# Tuning a helical minibinder against BshB1

The target was a clostridial BshB1, a deacetylase of bacillithiol biosynthesis. Its binding site consisted of a helical stretch near the C-terminus and the loops around it.

Target sequence: MEPVDLIAFGAHPDDVEIGCGGLLMRSIATGYRVGIVDLTRGEMASTGTVAIRREESQKAAEVLGVNWRINLELPDRGITINDESLSKVVRILREARPRLIVAPYWEDRHPDHVACSQLVTEAHFNARLYKYLPELPPHQPRLIYYFLNHYQVEASFIVDISDYFEEKVKAIFCHYSQFGPAPEPTSLNTGAFMGAIRGWNQAWGALIGCTYGEGFYSKEALAIPDPVALLGGGSQAMPVRRNR

Starting binder: GLTEEQQAFVDEMAERVIDRYGEKGLMDEDMAEMVYDSAAMYMRLGSPRAVRLFAQALLDDFDEYH

A model of the two together, with the target as the first chain:
């Protein structure tokens, strides 16, 4: 895979779109390169097939505009932290060399979200160790941010995704086998969860004075080089120049 | 914690969502807990407006879906 600035990790195809799809599109529009890693193929889902979900994931990647999307094919409902899973993630980190990664928040009702969070966090630590997988040059992304899902917690920061929300919803619905109509109702296809996604993004947006936001958690304190410039009128250069 | 007034507003907004979805059998206990917990969190962040927008978004999506 080619180098990127940011990798988003999800346990199942669709997790990344739901949790941070707006961040990804905003980053791409800003000029950053972005990759997605799904840990599992989602084969334990009651709807769809592995083949269908792979096609849906590729369509969603195209809507998001990401540089690449890959699947590690770890067992659905069987994500564990071991030499195989850790080495797969560390190899990606060292080959693609992102400055930033995002992963699911570690408190969630779904065990695979928790396992994904733990695996990526541990791999991030191992990625700096020169004796771990010594055939690849070490590279540790500077930070991990954690995107939120069912268990919403107080965010460390909120990203304005107002310009990207419509396309985020389109990317989510590329996973039609999960969110579209089906003979039997699931937690994803009844409208309640889709309503929650919209509600969360509107509420985060309200907290920062925009239409839609995505909340993220950071374990590390965030350095703000120029707090005046952060408000959009500063003389200090920021990573992304907004309007004046 | 929340004041009695803040908790009452959270409860009112959450109950509107839960009752509306419940009329069609679209609400389970995990979803209801999420609605309450999210609303309470936005209120702790000091934004009754975020609480209202959260609830209204779910109600709007329910009406559009059905």
């Amino acid at each position: 895979m080619e180098p990127v600035d940011l990798i988003a990790f999800g346990a199942h195809p669709d997790d990344v779109e739901i949790g941070c799809g707006g961040l990804l599109m905003r980053s791409i529009a800003t000029g950053y390169r972005v990759g997605i890693v799904d840990l599992t193929r989602g084969e334990m889902a009651s709807t769809g097939t592995v083949a269908i979900r792979r096609e849906e994931s590729q369509k969603a990647a195209e809507v998001l505009g990401v540089n690449w999307r890959i699947n590690l094919e770890l067992p659905d409902r069987g994500i564990t932290i071991n030499d195989e899973s850790l080495s797969k993630v560390v190899r990606i980190l060292r080959e693609a060399r992102p400055r930033l990664i995002v992963a699911p928040y570690w408190e969630d009702r779904h065990p695979d979200h928790v396992a994904c969070s733990q695996l990526v966090t541990e791999a991030h630590f191992n990625a700096r160790l020169y004796k771990y997988l010594p055939e690849l040059p070490p590279h540790q992304p500077r930070l991990i941010y954690y995107f939120l899902n069912h268990y919403q917690v107080e965010a460390s920061f909120i990203v304005d995704i107002s310009d990207y929300f419509e396309e985020k919803v389109k990317a989510i619905f590329c996973h039609y086998s999960q969110f579209g109509p089906a003979p039997e109702p699931t937690s994803l296809n009844t409208g309640a969860f889709m309503g929650a996604i919209r509600g969360w993004n509107q509420a985060w947006g309200a907290l920062i004075g925009c239409t839609y936001g995505e909340g993220f958690y950071s374990k590390e304190a965030l350095a703000i080089p120029d707090p005046v410039a952060l408000l959009g009128g500063g003389s200090q250069a920021m990573p992304v120049r907004r309007n004046r | 914690g929340l004041t009695e007034e803040q908790q009452a507003f959270v409860d009112e907004m959450a109950e509107r969502v839960i009752d509306r979805y419940g009329e069609k059998g679209l609400m389970d206990e995990d979803m209801a807990e999420m609605v309450y917990d999210s609303a309470a969190m936005y209120m702790r962040l000091g934004s009754p407006r975020a609480v209202r927008l959260f609830a209204q978004a779910l109600l709007d999506d329910f009406d559009e879906y059905h």

The binder had 66 residues in three helices, so any residue numbered above 100 here belongs to the target. Its second and third helices made most of the contacts. All structures and effects came from computational predictions, not measurements. Each candidate was compared with the parent sequence, meaning the best design up to that point.

## 1. L53E and A57P

Both swaps fell in helix 3, where the binder's Leu53 grazed the target's Gln202 and Ala206, and Ala57 rested on Arg198. With them, the binder was predicted to bind far less readily, and no reliable pose emerged. Proline disrupts helices and glutamate put a charge in place of a hydrophobic group, so either could have been responsible.

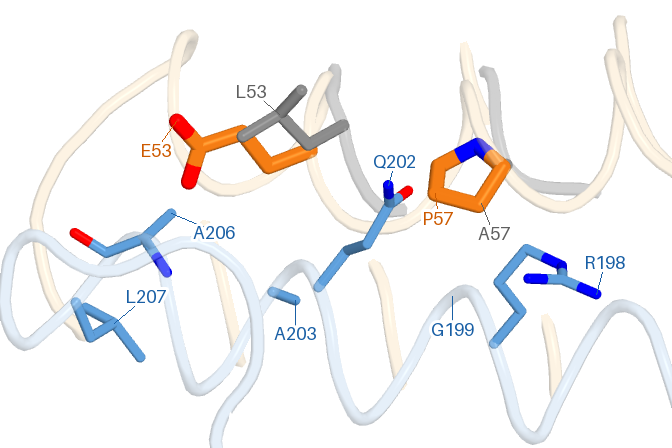
A57P and L53E overlaid on the parent's pose near Arg198, Gln202 and Ala206, with old side chains gray, new ones orange and target residues blue. Only one of the repeated predictions is pictured each time, with dashes for its possible hydrogen bonds; the text follows the consensus of the predictions, so the two can differ.

## 2. L26V and Y65S

The binder's loop residue Leu26 lay against Thr190, and Tyr65, at the end of helix 3, against Gly191. The modelled interaction kept about the same strength, and the parent stayed. Valine still reached Thr190, while serine only brushed Gly191, suggesting that these edge positions needed little bulk.

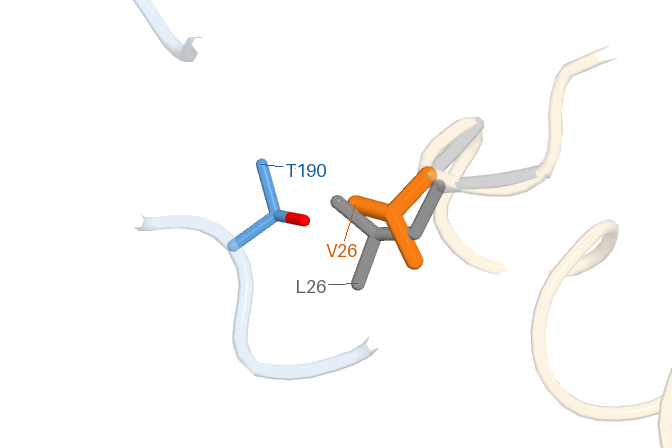
L26V beside the target's Thr190.

## 3. L53D

This swap changed only Leu53, with its glancing contacts to Gln202 and Ala206. The candidate was a far weaker predicted binder, with no dependable placement on the target. Such light contacts hardly explained the loss. Leucine may have supported the binder's own fold, or an acid may have been costly so close to a nonpolar interface.

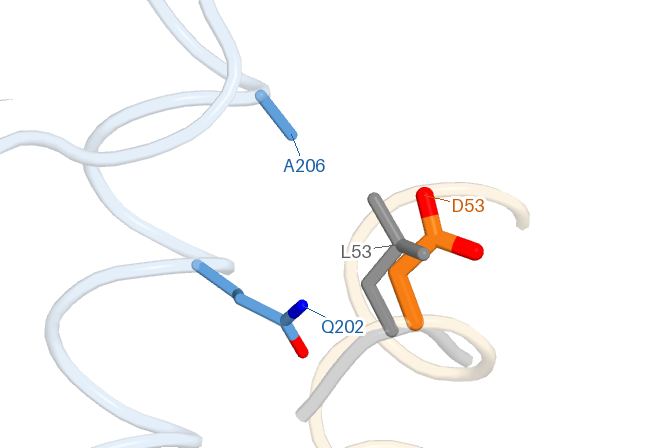
L53D overlaid on the parent's pose near Gln202 and Ala206.

## 4. V35I and L58I

Val35 in helix 2 had no consistent target contact, while Leu58 in helix 3 covered Gly195 and Ala196. The binder was now expected to bind more readily, and this candidate became the parent sequence.

Ile35 still made no lasting contact, but Ile58 extended to Ala192. The binder's Tyr21 gained hydrogen bonds to the backbone of Gly191 and Ala192, although Met34 left Ala196 and Ser47 left Leu207. Isoleucine may have fitted these small target residues better, but an internal contribution from Ile35 could not be excluded.

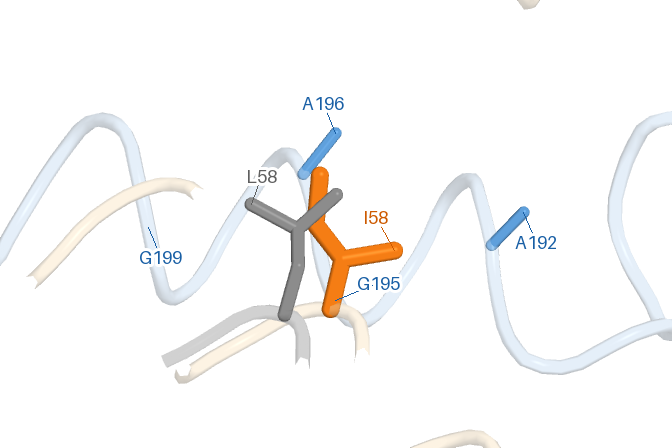
L58I against Ala192, Gly195 and Ala196.

## 5. Y42L and Y65R

Tyr42 in helix 2 sat on Trp200, Ala203 and Trp204, and Tyr65 now lay along Asn189, Thr190 and Gly191. The computed interaction lost strength, and neither swap was kept. Leu42 held only Ala203 and Arg65 only Gly191, while the binder's Tyr21 and Asp61 each lost a hydrogen bond to the target backbone. Losing ring packing against the tryptophans was a plausible cause, though the swaps were not separated here.

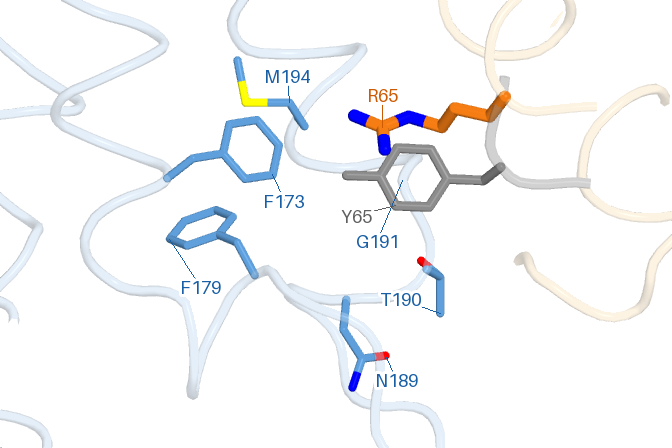
Y65R near Asn189, Thr190 and Gly191.

## 6. M34S and L53E

Met34 in helix 2 nestled among His150, Phe193 and Trp200, whereas Leu53 skimmed Gly199, Gln202 and Ala206. This variant was predicted to be a much weaker binder and gave no trustworthy pose. Every candidate with an acid at binder position 53 had behaved this way, so the result said little about Ser34 itself.

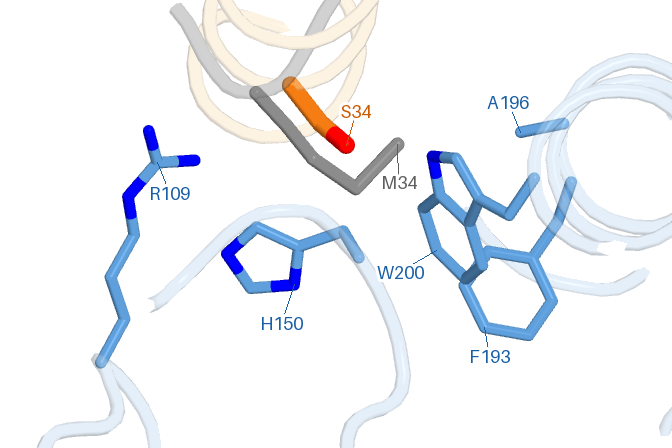
M34S among His150, Phe193 and Trp200.

## 7. M41H and F54M

Met41 in helix 2 touched Gln152, Val153 and Trp204, and Phe54 in helix 3 covered Ala196, Gly199 and Trp200. Predicted binding fell sharply, so the parent stood. His41 shifted from Trp204 toward His150 and Tyr151, and Met54 missed Ala196. The binder's Tyr42 and Leu45 also lost their tryptophan contacts. Together, the swaps seemed to loosen the hydrophobic center of the interface.

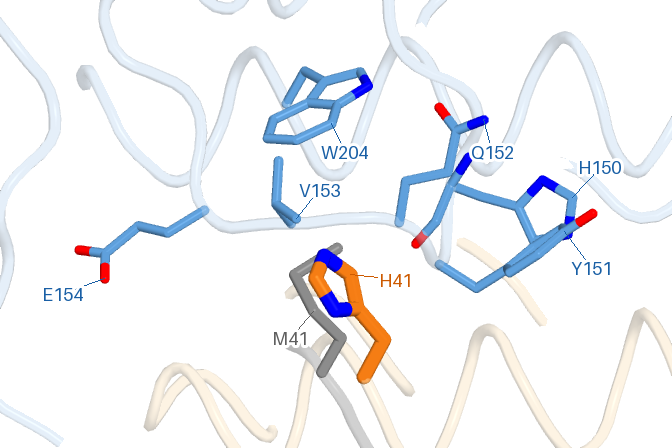
M41H near His150, Tyr151, Val153 and Trp204.

## 8. Y42F

This swap removed the hydroxyl from the binder ring lying on Trp200, Ala203 and Trp204. The modelled interaction gained strength, and Y42F was carried forward. Phe42 kept those contacts and added Leu207. The nonpolar patch probably suited a ring with no polar group to desolvate.

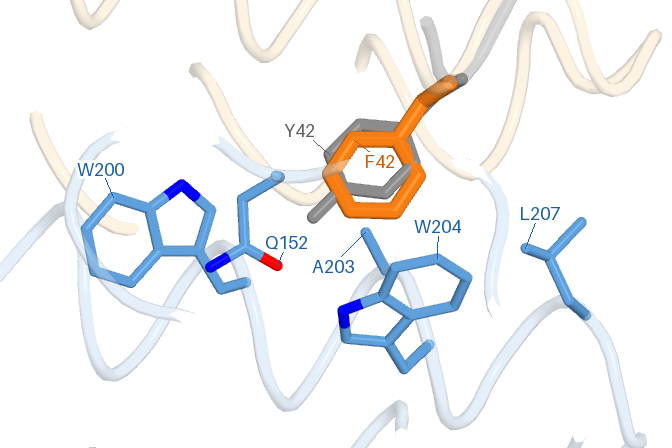
Y42F against Trp200, Ala203, Trp204 and Leu207.

## 9. D30G and F42L

Asp30 in helix 2 formed a salt bridge with Arg109, and Phe42 occupied the tryptophan patch. The candidate was a far weaker predicted binder and was dropped. Gly30 gave up the salt bridge, and Leu42 touched only Tyr151 and Ala203. The binder's Met41 and Leu45 came off Trp204 too. Leucine had again failed to reach the tryptophans, but the lost charge and glycine's poor helix propensity may also have mattered.

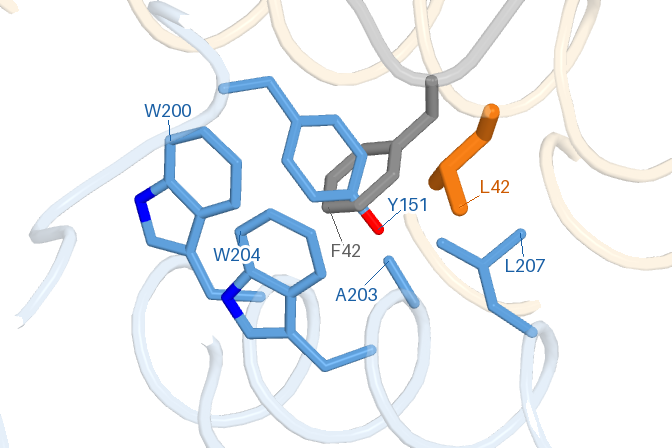
F42L near Tyr151, Trp200, Ala203 and Trp204.

## 10. Y65R

Here Tyr65, lying on Thr190 and Gly191, was changed alone. The binder was expected to bind about as before, and the parent was retained. Arg65 kept Gly191, and small contacts shifted along helix 3. This tolerance pointed to Y42L as the likelier culprit in candidate 5, albeit on a slightly different parent.

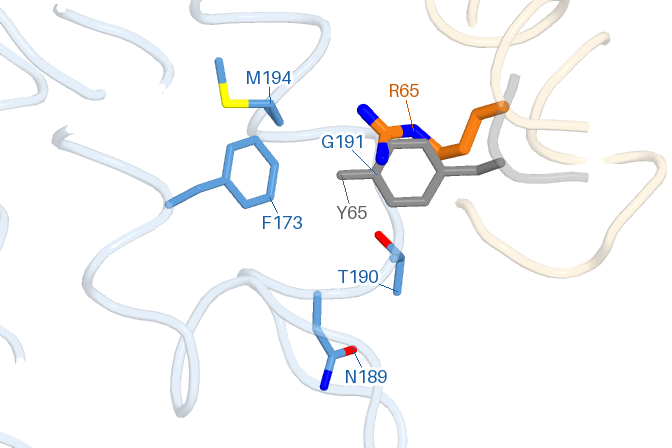
Y65R beside Thr190 and Gly191.

## 11. M34Y

This swap put a ring in place of the methionine tucked among His150, Phe193 and Trp200. The computed interaction lost a great deal of strength, and Met34 stayed. Tyr34 touched Arg109, His150 and Tyr151, but no longer Phe193 or Trp200. A rigid, polar-tipped ring apparently could not settle where flexible methionine had fitted.

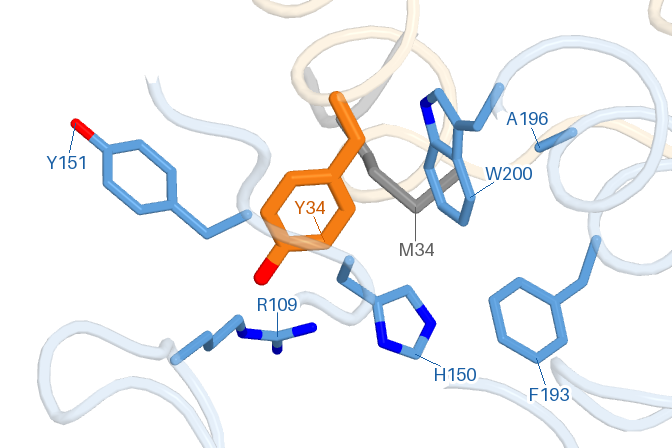
M34Y with Arg109, His150, Tyr151, Phe193 and Trp200.

## 12. L45V

Leu45, at the end of helix 2, contacted Glu154, Trp204 and Leu207. The variant was predicted to bind much like the parent, which it did not replace. Val45 reached only Glu154, and the binder's Phe42 lost Leu207, so this rim packing seemed to contribute little.

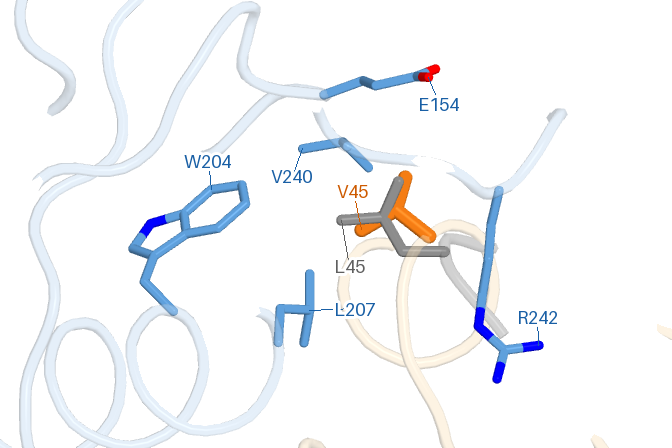
L45V near Glu154, Trp204 and Leu207.

## 13. D61S

Asp61 in helix 3 made a salt bridge with Arg198, leaned on Gly195 and hydrogen-bonded to its backbone. With serine, the binder was predicted to bind more readily, and this became the parent sequence. Ser61 traded those contacts for a hydrogen bond to the backbone of Gly191. A small neutral side chain may have sat more easily against exposed backbone, and the salt bridge appeared dispensable.

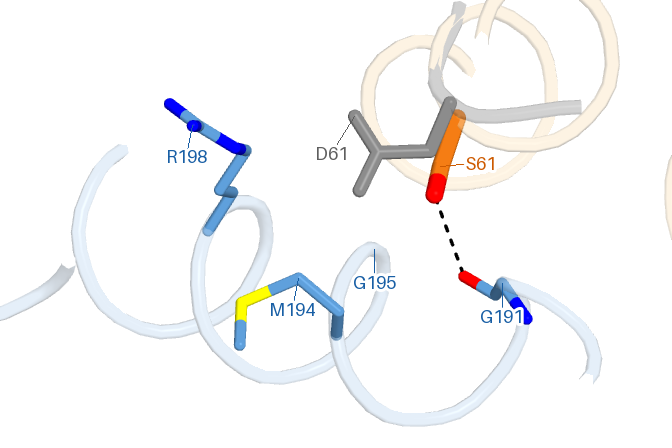
D61S near Gly191, Gly195 and Arg198.

## 14. E33D

Glu33 in helix 2 shared Arg109 with the binder's Asp30, forming its own salt bridge. The modelled interaction held its strength, and the parent was unchanged. The shorter Asp33 scarcely reached Arg109, and Asp30 lost its packing there, suggesting that Glu33's bridge added little.

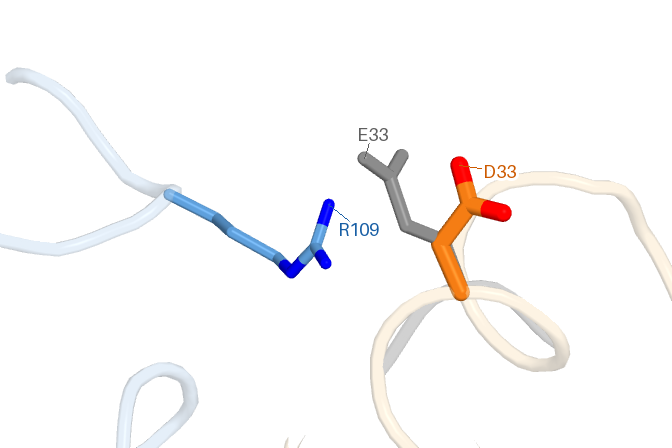
E33D beside Arg109.

## 15. G46Q and I58Q

Gly46, in the loop between helices 2 and 3, brushed Arg242, while Ile58 covered Ala192, Gly195 and Ala196. The candidate was a far weaker predicted binder and was set aside. Gln46 made no stable contact and Gln58 lost Ala192. New backbone hydrogen bonds, from the binder's Ser61 to Gly195 and Tyr65 to Phe179, did not compensate. The cost may have come from burying a polar amide, from straining a turn that favored glycine, or both.

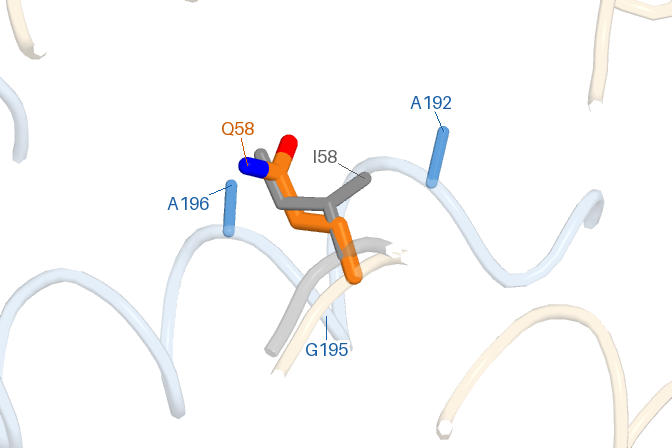
I58Q against Ala192, Gly195 and Ala196.

## 16. E33I

This swap removed the charge with which Glu33 paired with Arg109. The binder was expected to bind much as before, and the swap was not adopted. Ile33 made only fleeting contact with Arg109, while the binder's Leu45 picked up Leu207. As with aspartate, losing this bridge seemed to cost little.

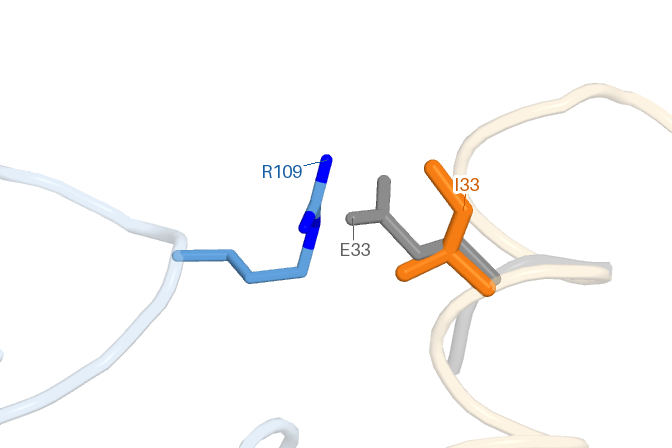
E33I beside Arg109.

## The best design

Candidate 13 was best overall, carrying V35I, Y42F, L58I and D61S. It had a confidently modelled interface and was predicted to bind far better than the start.

Final binder: GLTEEQQAFVDEMAERVIDRYGEKGLMDEDMAEMIYDSAAMFMRLGSPRAVRLFAQAILDSFDEYH

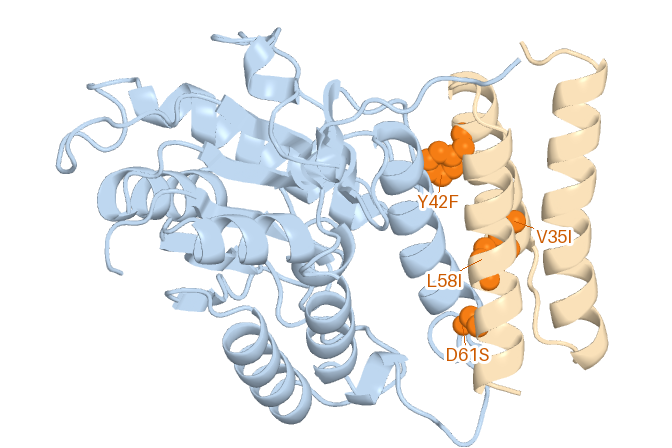
The final complex, with the target pale blue, the binder pale orange and side chains that differ from the start as orange spheres.

## What this target wants

The predictions favored nonpolar packing around the target's Trp200 and Trp204. Phenylalanine did best at binder position 42, and methionine clearly beat tyrosine at 34. Met41 and Phe54 looked worth keeping, though they were only changed together. Ile58, which arrived with Ile35, suited the flat surface of Ala192, Gly195 and Ala196.

Near the target's Gly191, the models favored serine over aspartate at binder position 61, alongside backbone hydrogen bonds from Tyr21. Asp30's bridge to Arg109 was never tested alone, while Glu33's appeared optional. Binder positions 26, 45 and 65 tolerated the swaps tried.

The clearest things to avoid in the binder were an acid at 53 and tyrosine at 34. Leucine at 42, proline at 57, glycine at 30 and glutamine at 46 or 58 appeared only in weaker predicted binders, but always with another swap, so their individual costs remained uncertain.